# Nanobody substitutions against a Bacteroidota helix-turn-helix protein

Target, possibly one domain of the protein: MTNKKQINRLKIVLVEQNRTNKWLAEQLGKNITTVSRWCTNETQPAIETMIEIAGILKVDVRELLVSTKQENK

Starting nanobody binder (both chains are numbered sequentially): QVQLQESGGGLVQAGGSLRLSCAASAATSSIKDMGWYRQAPGKERAAAAAALSNGETYAADSVKGRFTISRDNAKNTVYLQMNSLKPEDTAVYYCAANDNAYGDFDYWGQGTQVTVSS

In silico complex, binder last:
Amino acid sequence: MTNKKQINRLKIVLVEQNRTNKWLAEQLGKNITTVSRWCTNETQPAIETMIEIAGILKVDVRELLVSTKQENK
Amino acid sequence: QVQLQESGGGLVQAGGSLRLSCAASAATSSIKDMGWYRQAPGKERAAAAAALSNGETYAADSVKGRFTISRDNAKNTVYLQMNSLKPEDTAVYYCAANDNAYGDFDYWGQGTQVTVSS
């Protein structure tokens, strides 16, 4: 019904890193529905949680956010 | 419940193009996300491209600018246009889908071989 603004890229990063929502939930000790809600952008992880997720996935935390940088000309 | 049928694989010379198709056979299912995964010899299966239900698409860095994913939602069909193929693109390509948006992929095709000769 309401379009959710895409703020995080968690689902895309999980796909890129060949990991599942279930796997990440297990790594964090969280319910899979919590991770799924992050992936839909229904809720956002706290910044500290994003840092933890980035560590688990071995990516830069900036990869978990939609870029706000304008493209260079 | 959902069956995925890939087609379009084959042998092609480096620099060539192929177009993969995957039709979902699901009379009562609501397909949400679809994507293409590939598994090269000696490697783990990894995502090449995905088309999410919100219209957002993903392409792996190794294929950006060369592969384009598209969907025909009326036919529950996803396509992967592969241009400028390289020998390292040689892999079995699998169609994947789910019926729960942004969930894990639960449905997988049999795979189609793509071989790129140098």

Every structure and outcome here is a computed prediction, and no binding has been measured.

## 1. Mutant p.Asp104Glu

Binder Asp104, in CDR3, forms a salt bridge with target Lys11, packs against Thr20 and Asn21, and hydrogen-bonds to the backbone of Asn21 and Lys22. How does p.Asp104Glu compare in predicted affinity with the running best, here the starting design?

Prediction: It falls short. No reliable pose emerges. Glutamate keeps the charge, so its extra length probably misplaces the carboxylate.

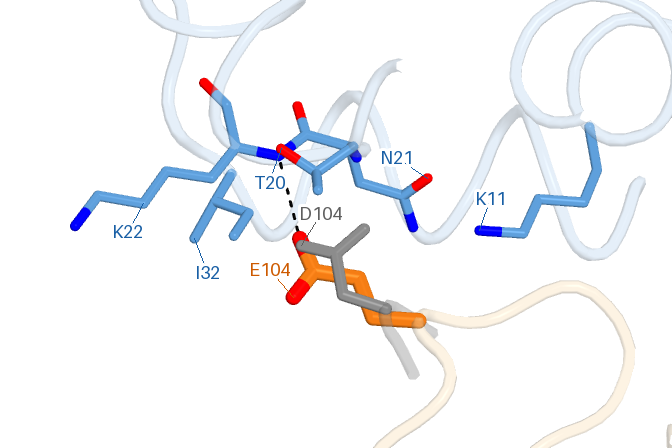
p.Asp104Glu near target Lys11, Asn21 and Lys22, with the old side chain gray, the new one orange and target residues blue. These views use one predicted model apiece and draw its polar contacts as dashes; the discussion ignores those that don't recur across predictions.

## 2. Mutant p.Asp104Leu, p.Phe105Tyr

Beside Asp104, binder Phe105 grazes target Val15. What is the net effect on binding of p.Asp104Leu with p.Phe105Tyr?

Prediction: A large loss, with no dependable pose. Leucine cannot make aspartate's hydrogen bonds, though the tyrosine may also contribute.

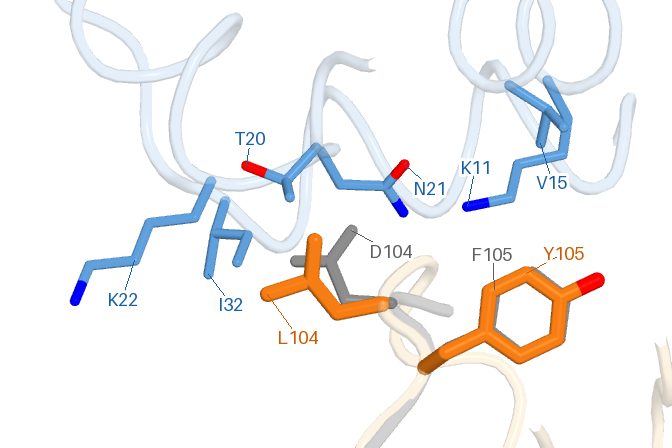
p.Asp104Leu and p.Phe105Tyr laid onto the earlier pose, near target Lys11, Val15 and Asn21.

## 3. Mutant p.Asp104Gln

Binder Asp104 offers a negative charge to target Lys11. Does the neutral substitution p.Asp104Gln weaken or strengthen the modelled grip?

Prediction: It weakens it, and the pose is uncertain. Glutamine can hydrogen-bond, but is probably too long here and lacks the charge.

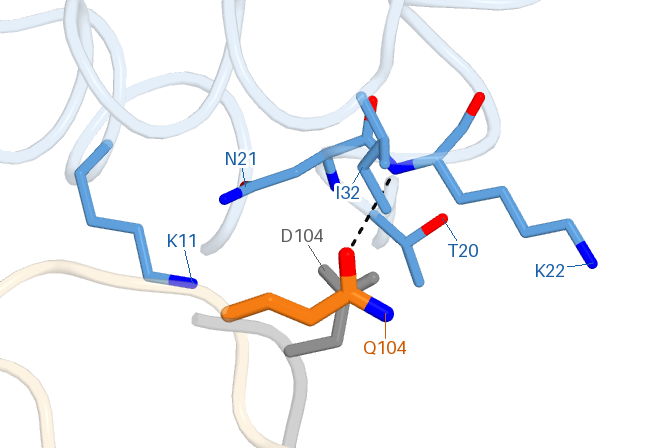
p.Asp104Gln near target Lys11, Asn21 and Lys22.

## 4. Mutant p.Gly103Trp, p.Asp104His

The backbone of binder Gly103 hydrogen-bonds to target Lys11, Asp104's salt-bridge partner. Do p.Gly103Trp and p.Asp104His leave the target bound more firmly?

Prediction: No, far less firmly, and without a settled pose. Two bulky rings may crowd this part of CDR3, but their effects are not separated here.

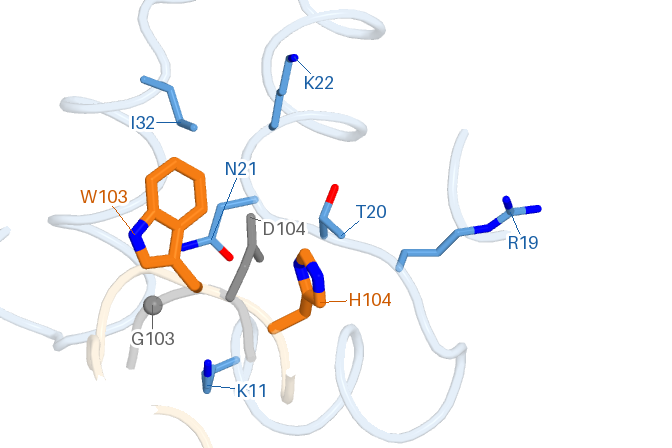
p.Gly103Trp and p.Asp104His near target Lys11, Arg19 and Asn21.

## 5. Mutant p.Asp104Ala

Binder Asp104 reaches the backbone of target Asn21 and Lys22. How does p.Asp104Ala compare with the running best?

Prediction: It falls short, with no trustworthy pose. Alanine is too small to cause crowding, which suggests that the carboxylate itself matters.

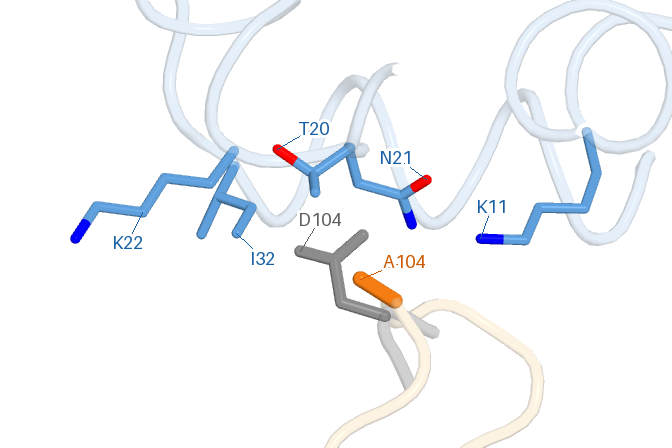
p.Asp104Ala laid onto the earlier pose, near target Lys11, Asn21 and Lys22.

## 6. Mutant p.Ala101Asn, p.Phe105Leu

In CDR3, binder Ala101 brushes target Thr40, and Phe105 brushes Val15. What is the net effect of p.Ala101Asn with p.Phe105Leu?

Prediction: A loss in binding, and no clear pose. Such light contacts do not explain it, and either substitution could be responsible.

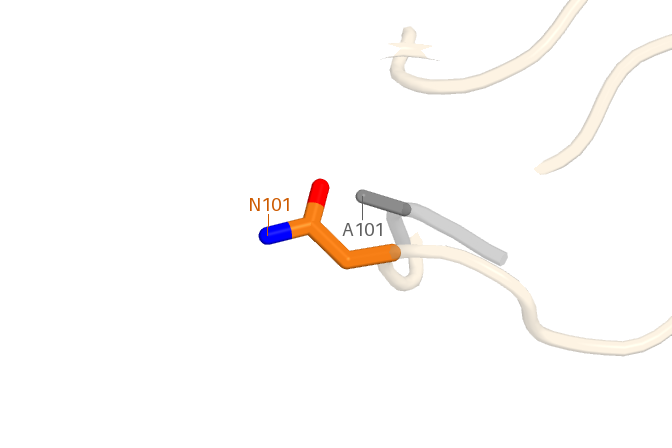
p.Ala101Asn, with no target residue close enough to draw.

## 7. Mutant p.Ala101Tyr

Binder Ala101 makes only glancing contact with target Thr40. Does p.Ala101Tyr weaken or strengthen the grip?

Prediction: It strengthens it, and this mutant becomes the running best. Tyr101 only skims target Ser36, but binder Tyr102 leaves Thr40 to pack against target Ile32 and Thr33. The benefit probably comes indirectly, from repositioning the loop.

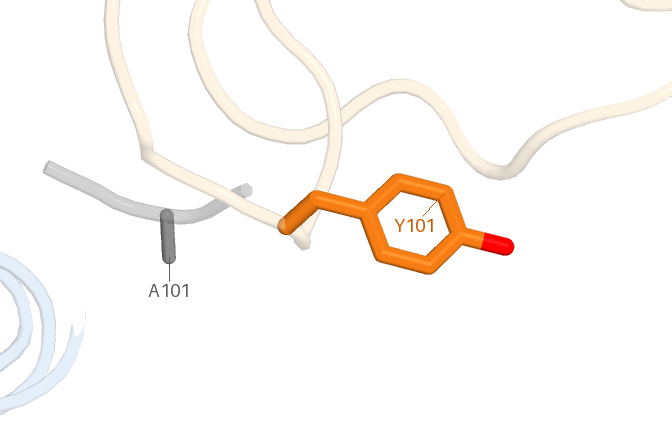
p.Ala101Tyr, with the old binder laid onto the new pose and no target residue close enough to draw.

## 8. Mutant p.Asp104Tyr

In the running best, binder Asp104 packs against target Thr20 and Asn21 and bonds to the Asn21 and Lys22 backbone. Does p.Asp104Tyr hold the target more firmly?

Prediction: No, much less firmly, with no reliable pose. These backbone groups appear to begin a helix, where exposed NH groups would suit a short carboxylate better than a large ring.

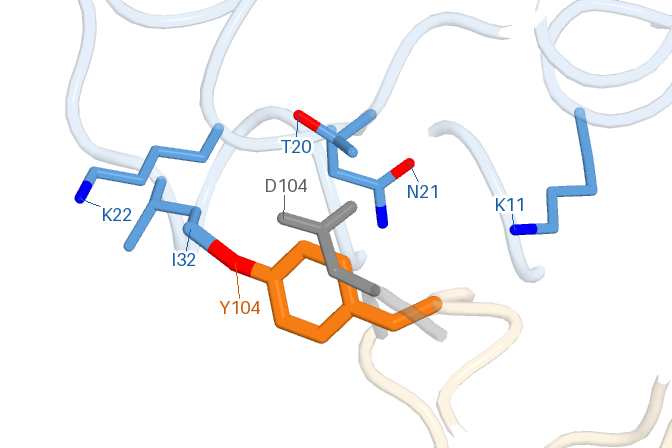
p.Asp104Tyr near target Thr20, Asn21 and Lys22.

## 9. Mutant p.Lys32Tyr, p.Ser53Ala

Neither binder Lys32, in CDR1, nor Ser53, in CDR2, touches the target consistently. How does p.Lys32Tyr with p.Ser53Ala compare with the running best?

Prediction: It far outperforms it, and both substitutions carry forward. Tyr32 packs against target Thr40, and the backbone of binder Asn100 gains a hydrogen bond to target Ser36. Ala53 makes no lasting contact. The new packing is a plausible cause, but neither substitution is tested alone.

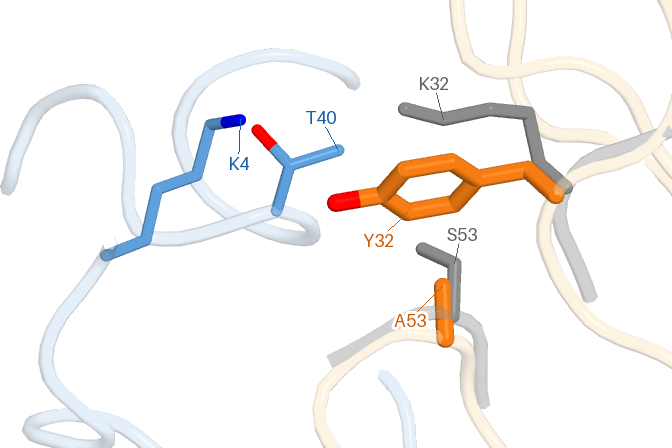
p.Lys32Tyr and p.Ser53Ala with target Lys4 and Thr40.

## 10. Mutant p.Tyr102Arg, p.Asp104Ser

Binder Tyr102 packs against target Ile32 and Thr33, and its backbone bonds to Asn21, which Asp104 also contacts. What is the net effect of p.Tyr102Arg with p.Asp104Ser?

Prediction: A large loss in binding, with the pose unresolved. Removing the carboxylate, adding positive charge near target lysines, or both could account for it.

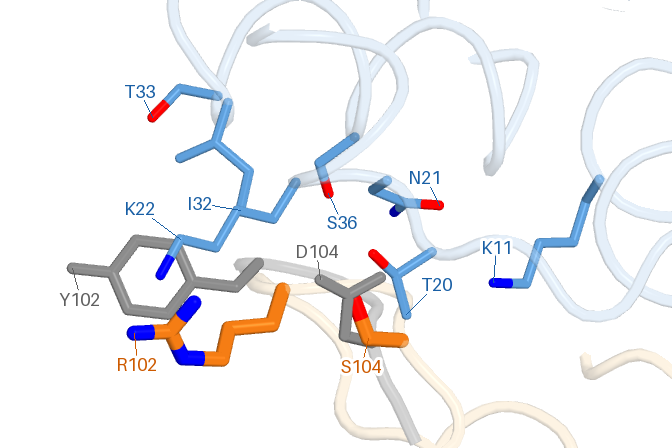
p.Tyr102Arg and p.Asp104Ser near target Asn21, Lys22, Ile32 and Thr33.

## 11. Mutant p.Glu56Gln

Binder Glu56, in CDR2, rests against target Gln6 and Ile12. Does p.Glu56Gln weaken or strengthen the grip?

Prediction: It strengthens it greatly, giving a new running best. Gln56 keeps both contacts and hydrogen-bonds to the backbone of target Asn8. Binder Asn54 trades packing against target Gln6 for packing against Lys4 and a bond to the Lys5 backbone. An amide can donate a hydrogen bond where a carboxylate cannot, which likely explains the gain.

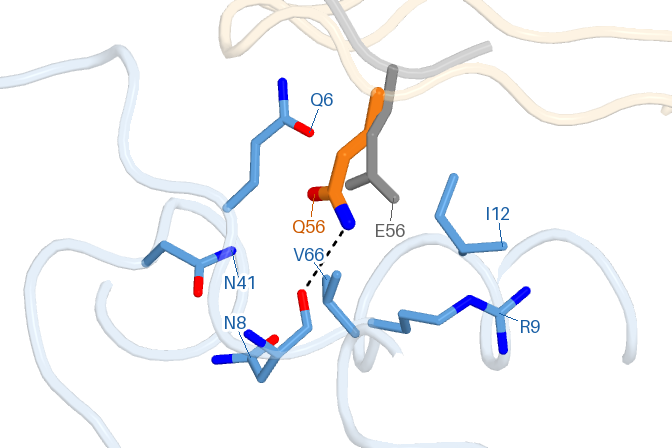
p.Glu56Gln near target Gln6, Asn8 and Ile12.

## 12. Mutant p.Thr57Asn, p.Tyr101Lys

Binder Thr57, in CDR2, grazes target Ile12, while the Tyr101 backbone now bonds to target Ser36. Do p.Thr57Asn and p.Tyr101Lys give firmer binding?

Prediction: No, far weaker binding. Asn57 still grazes Ile12, and Lys101 only brushes target Thr40. Binder Tyr32 loses Thr40, and Asn54 swaps target Lys4 and Lys5 for Gln6. Changes across all three CDRs suggest a shifted binder, which either substitution could cause.

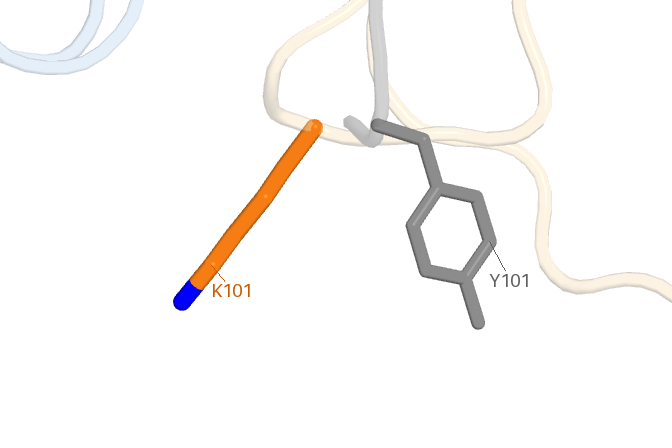
p.Tyr101Lys, with the old binder laid onto the new pose and no target residue close enough to draw.

## 13. Mutant p.Asp33Glu

Binder Asp33, in CDR1, lightly touches target Lys11. How does p.Asp33Glu compare with the running best?

Prediction: It falls far short, with no dependable pose. That light contact cannot explain so large a drop, though there may be no room for a longer side chain.

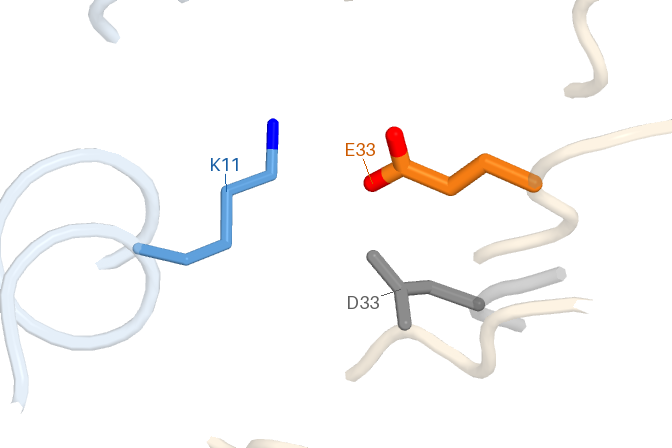
p.Asp33Glu near target Lys11.

## 14. Mutant p.Phe105Ile

Binder Phe105 skims target Lys11 and Val15. What is the net effect of p.Phe105Ile?

Prediction: A large loss in binding. Ile105 has no consistent target contact, and binder Tyr32, Glu44 and Asn100 lose target Thr40, Asn18 and Ser36, respectively. The phenyl ring may support the shape of CDR3.

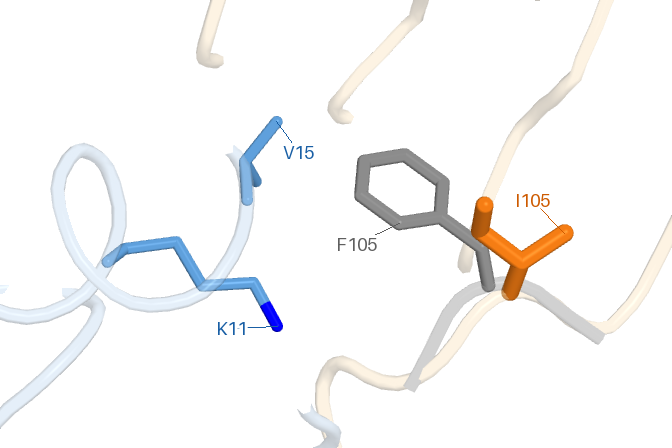
p.Phe105Ile near target Lys11 and Val15.

## 15. Mutant p.Tyr32His

Binder Tyr32 lies against target Thr40. Does p.Tyr32His weaken or strengthen the grip?

Prediction: Neither, so the running best keeps tyrosine. His32 also packs against Thr40, suggesting that a smaller ring suffices.

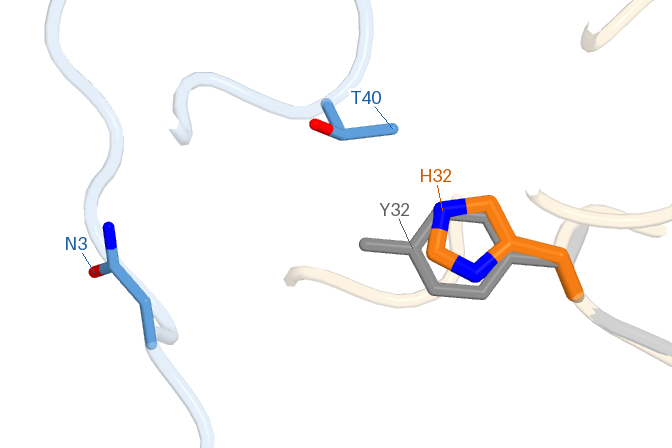
p.Tyr32His near target Asn3 and Thr40.

## 16. Mutant p.Ala50Ile

Binder Ala50, in CDR2, just reaches target Val15. Does p.Ala50Ile leave the target bound more firmly?

Prediction: No, about as firmly, and alanine stays. Ile50 still only grazes Val15, so the added bulk seems to find no useful packing.

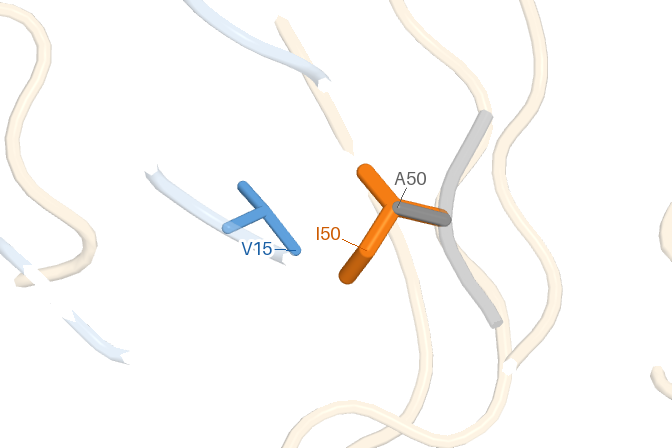
p.Ala50Ile near target Val15.

## 17. Mutant p.Asp104His

Binder Asp104 still contacts target Thr20 and the backbone of Asn21 and Lys22. How does p.Asp104His alone compare with the running best?

Prediction: It falls far short. His104 keeps only the Thr20 packing, and binder framework residues Glu44 and Arg45 lose their bonds to target Asn18. Binder Asn54 moves from target Lys4 to Cys39, and Tyr101 bonds to target Asn21. Losing the aspartate's hydrogen bonds probably lets the binder slip.

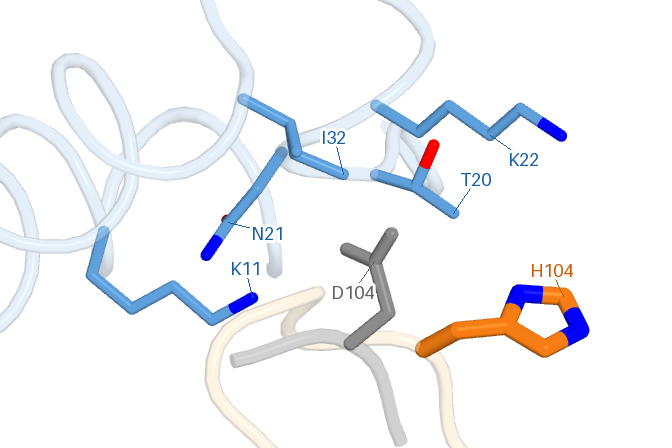
p.Asp104His near target Thr20, Asn21 and Lys22.

## 18. Mutant p.Tyr102Leu

Binder Tyr102 covers target Ile32 and Thr33 and bonds through its backbone to Asn21. What is the net effect of p.Tyr102Leu?

Prediction: Essentially none, and tyrosine is retained. Leu102 keeps the Asn21 bond and Ile32 packing, although the Thr33 contact and binder Asn100's bond to target Ser36 disappear. Hydrophobic contact with Ile32 may be enough.

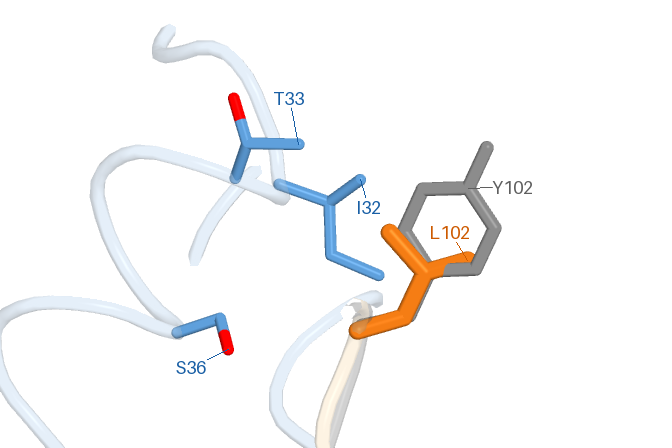
p.Tyr102Leu near target Ile32, Thr33 and Ser36.

## The overall best design

Mutant 11 carries p.Lys32Tyr, p.Ser53Ala, p.Glu56Gln and p.Ala101Tyr. It is predicted to bind far better than the starting design, with a confidently modelled interface.

Final sequence: QVQLQESGGGLVQAGGSLRLSCAASAATSSIYDMGWYRQAPGKERAAAAAALANGQTYAADSVKGRFTISRDNAKNTVYLQMNSLKPEDTAVYYCAANDNYYGDFDYWGQGTQVTVSS

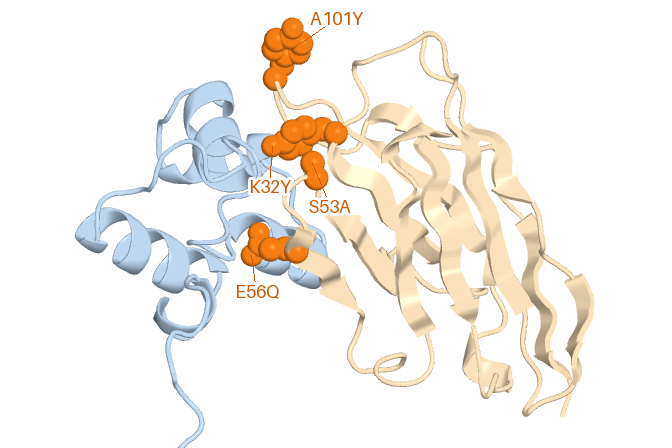
The final complex, with the target pale blue, the binder pale orange and side chains that differ from the start as orange spheres.

## What this target wants from a binder

The predictions favor aspartate at binder position 104, bonded to the backbone of target Asn21 and Lys22. Every replacement tried fares worse, even glutamate. Nearby, they favor tyrosine over alanine at 101, tyrosine or leucine at 102 against target Ile32, and a ring at 32 against target Thr40.

In CDR2, they favor glutamine over glutamate at 56 for reaching the backbone of target Asn8. Binder Asn54 engages target Lys4 to Gln6, Leu52 and Tyr58 pack against the target helix carrying Ile12, and Glu44 and Arg45 bond to target Asn18, though these positions are never varied. Binder Gly103 adds a backbone bond to target Lys11.

The predictions argue against lengthening binder Asp33 to glutamate or replacing Phe105 with isoleucine, even though both residues make little direct contact. Isoleucine at 50 brings no expected gain.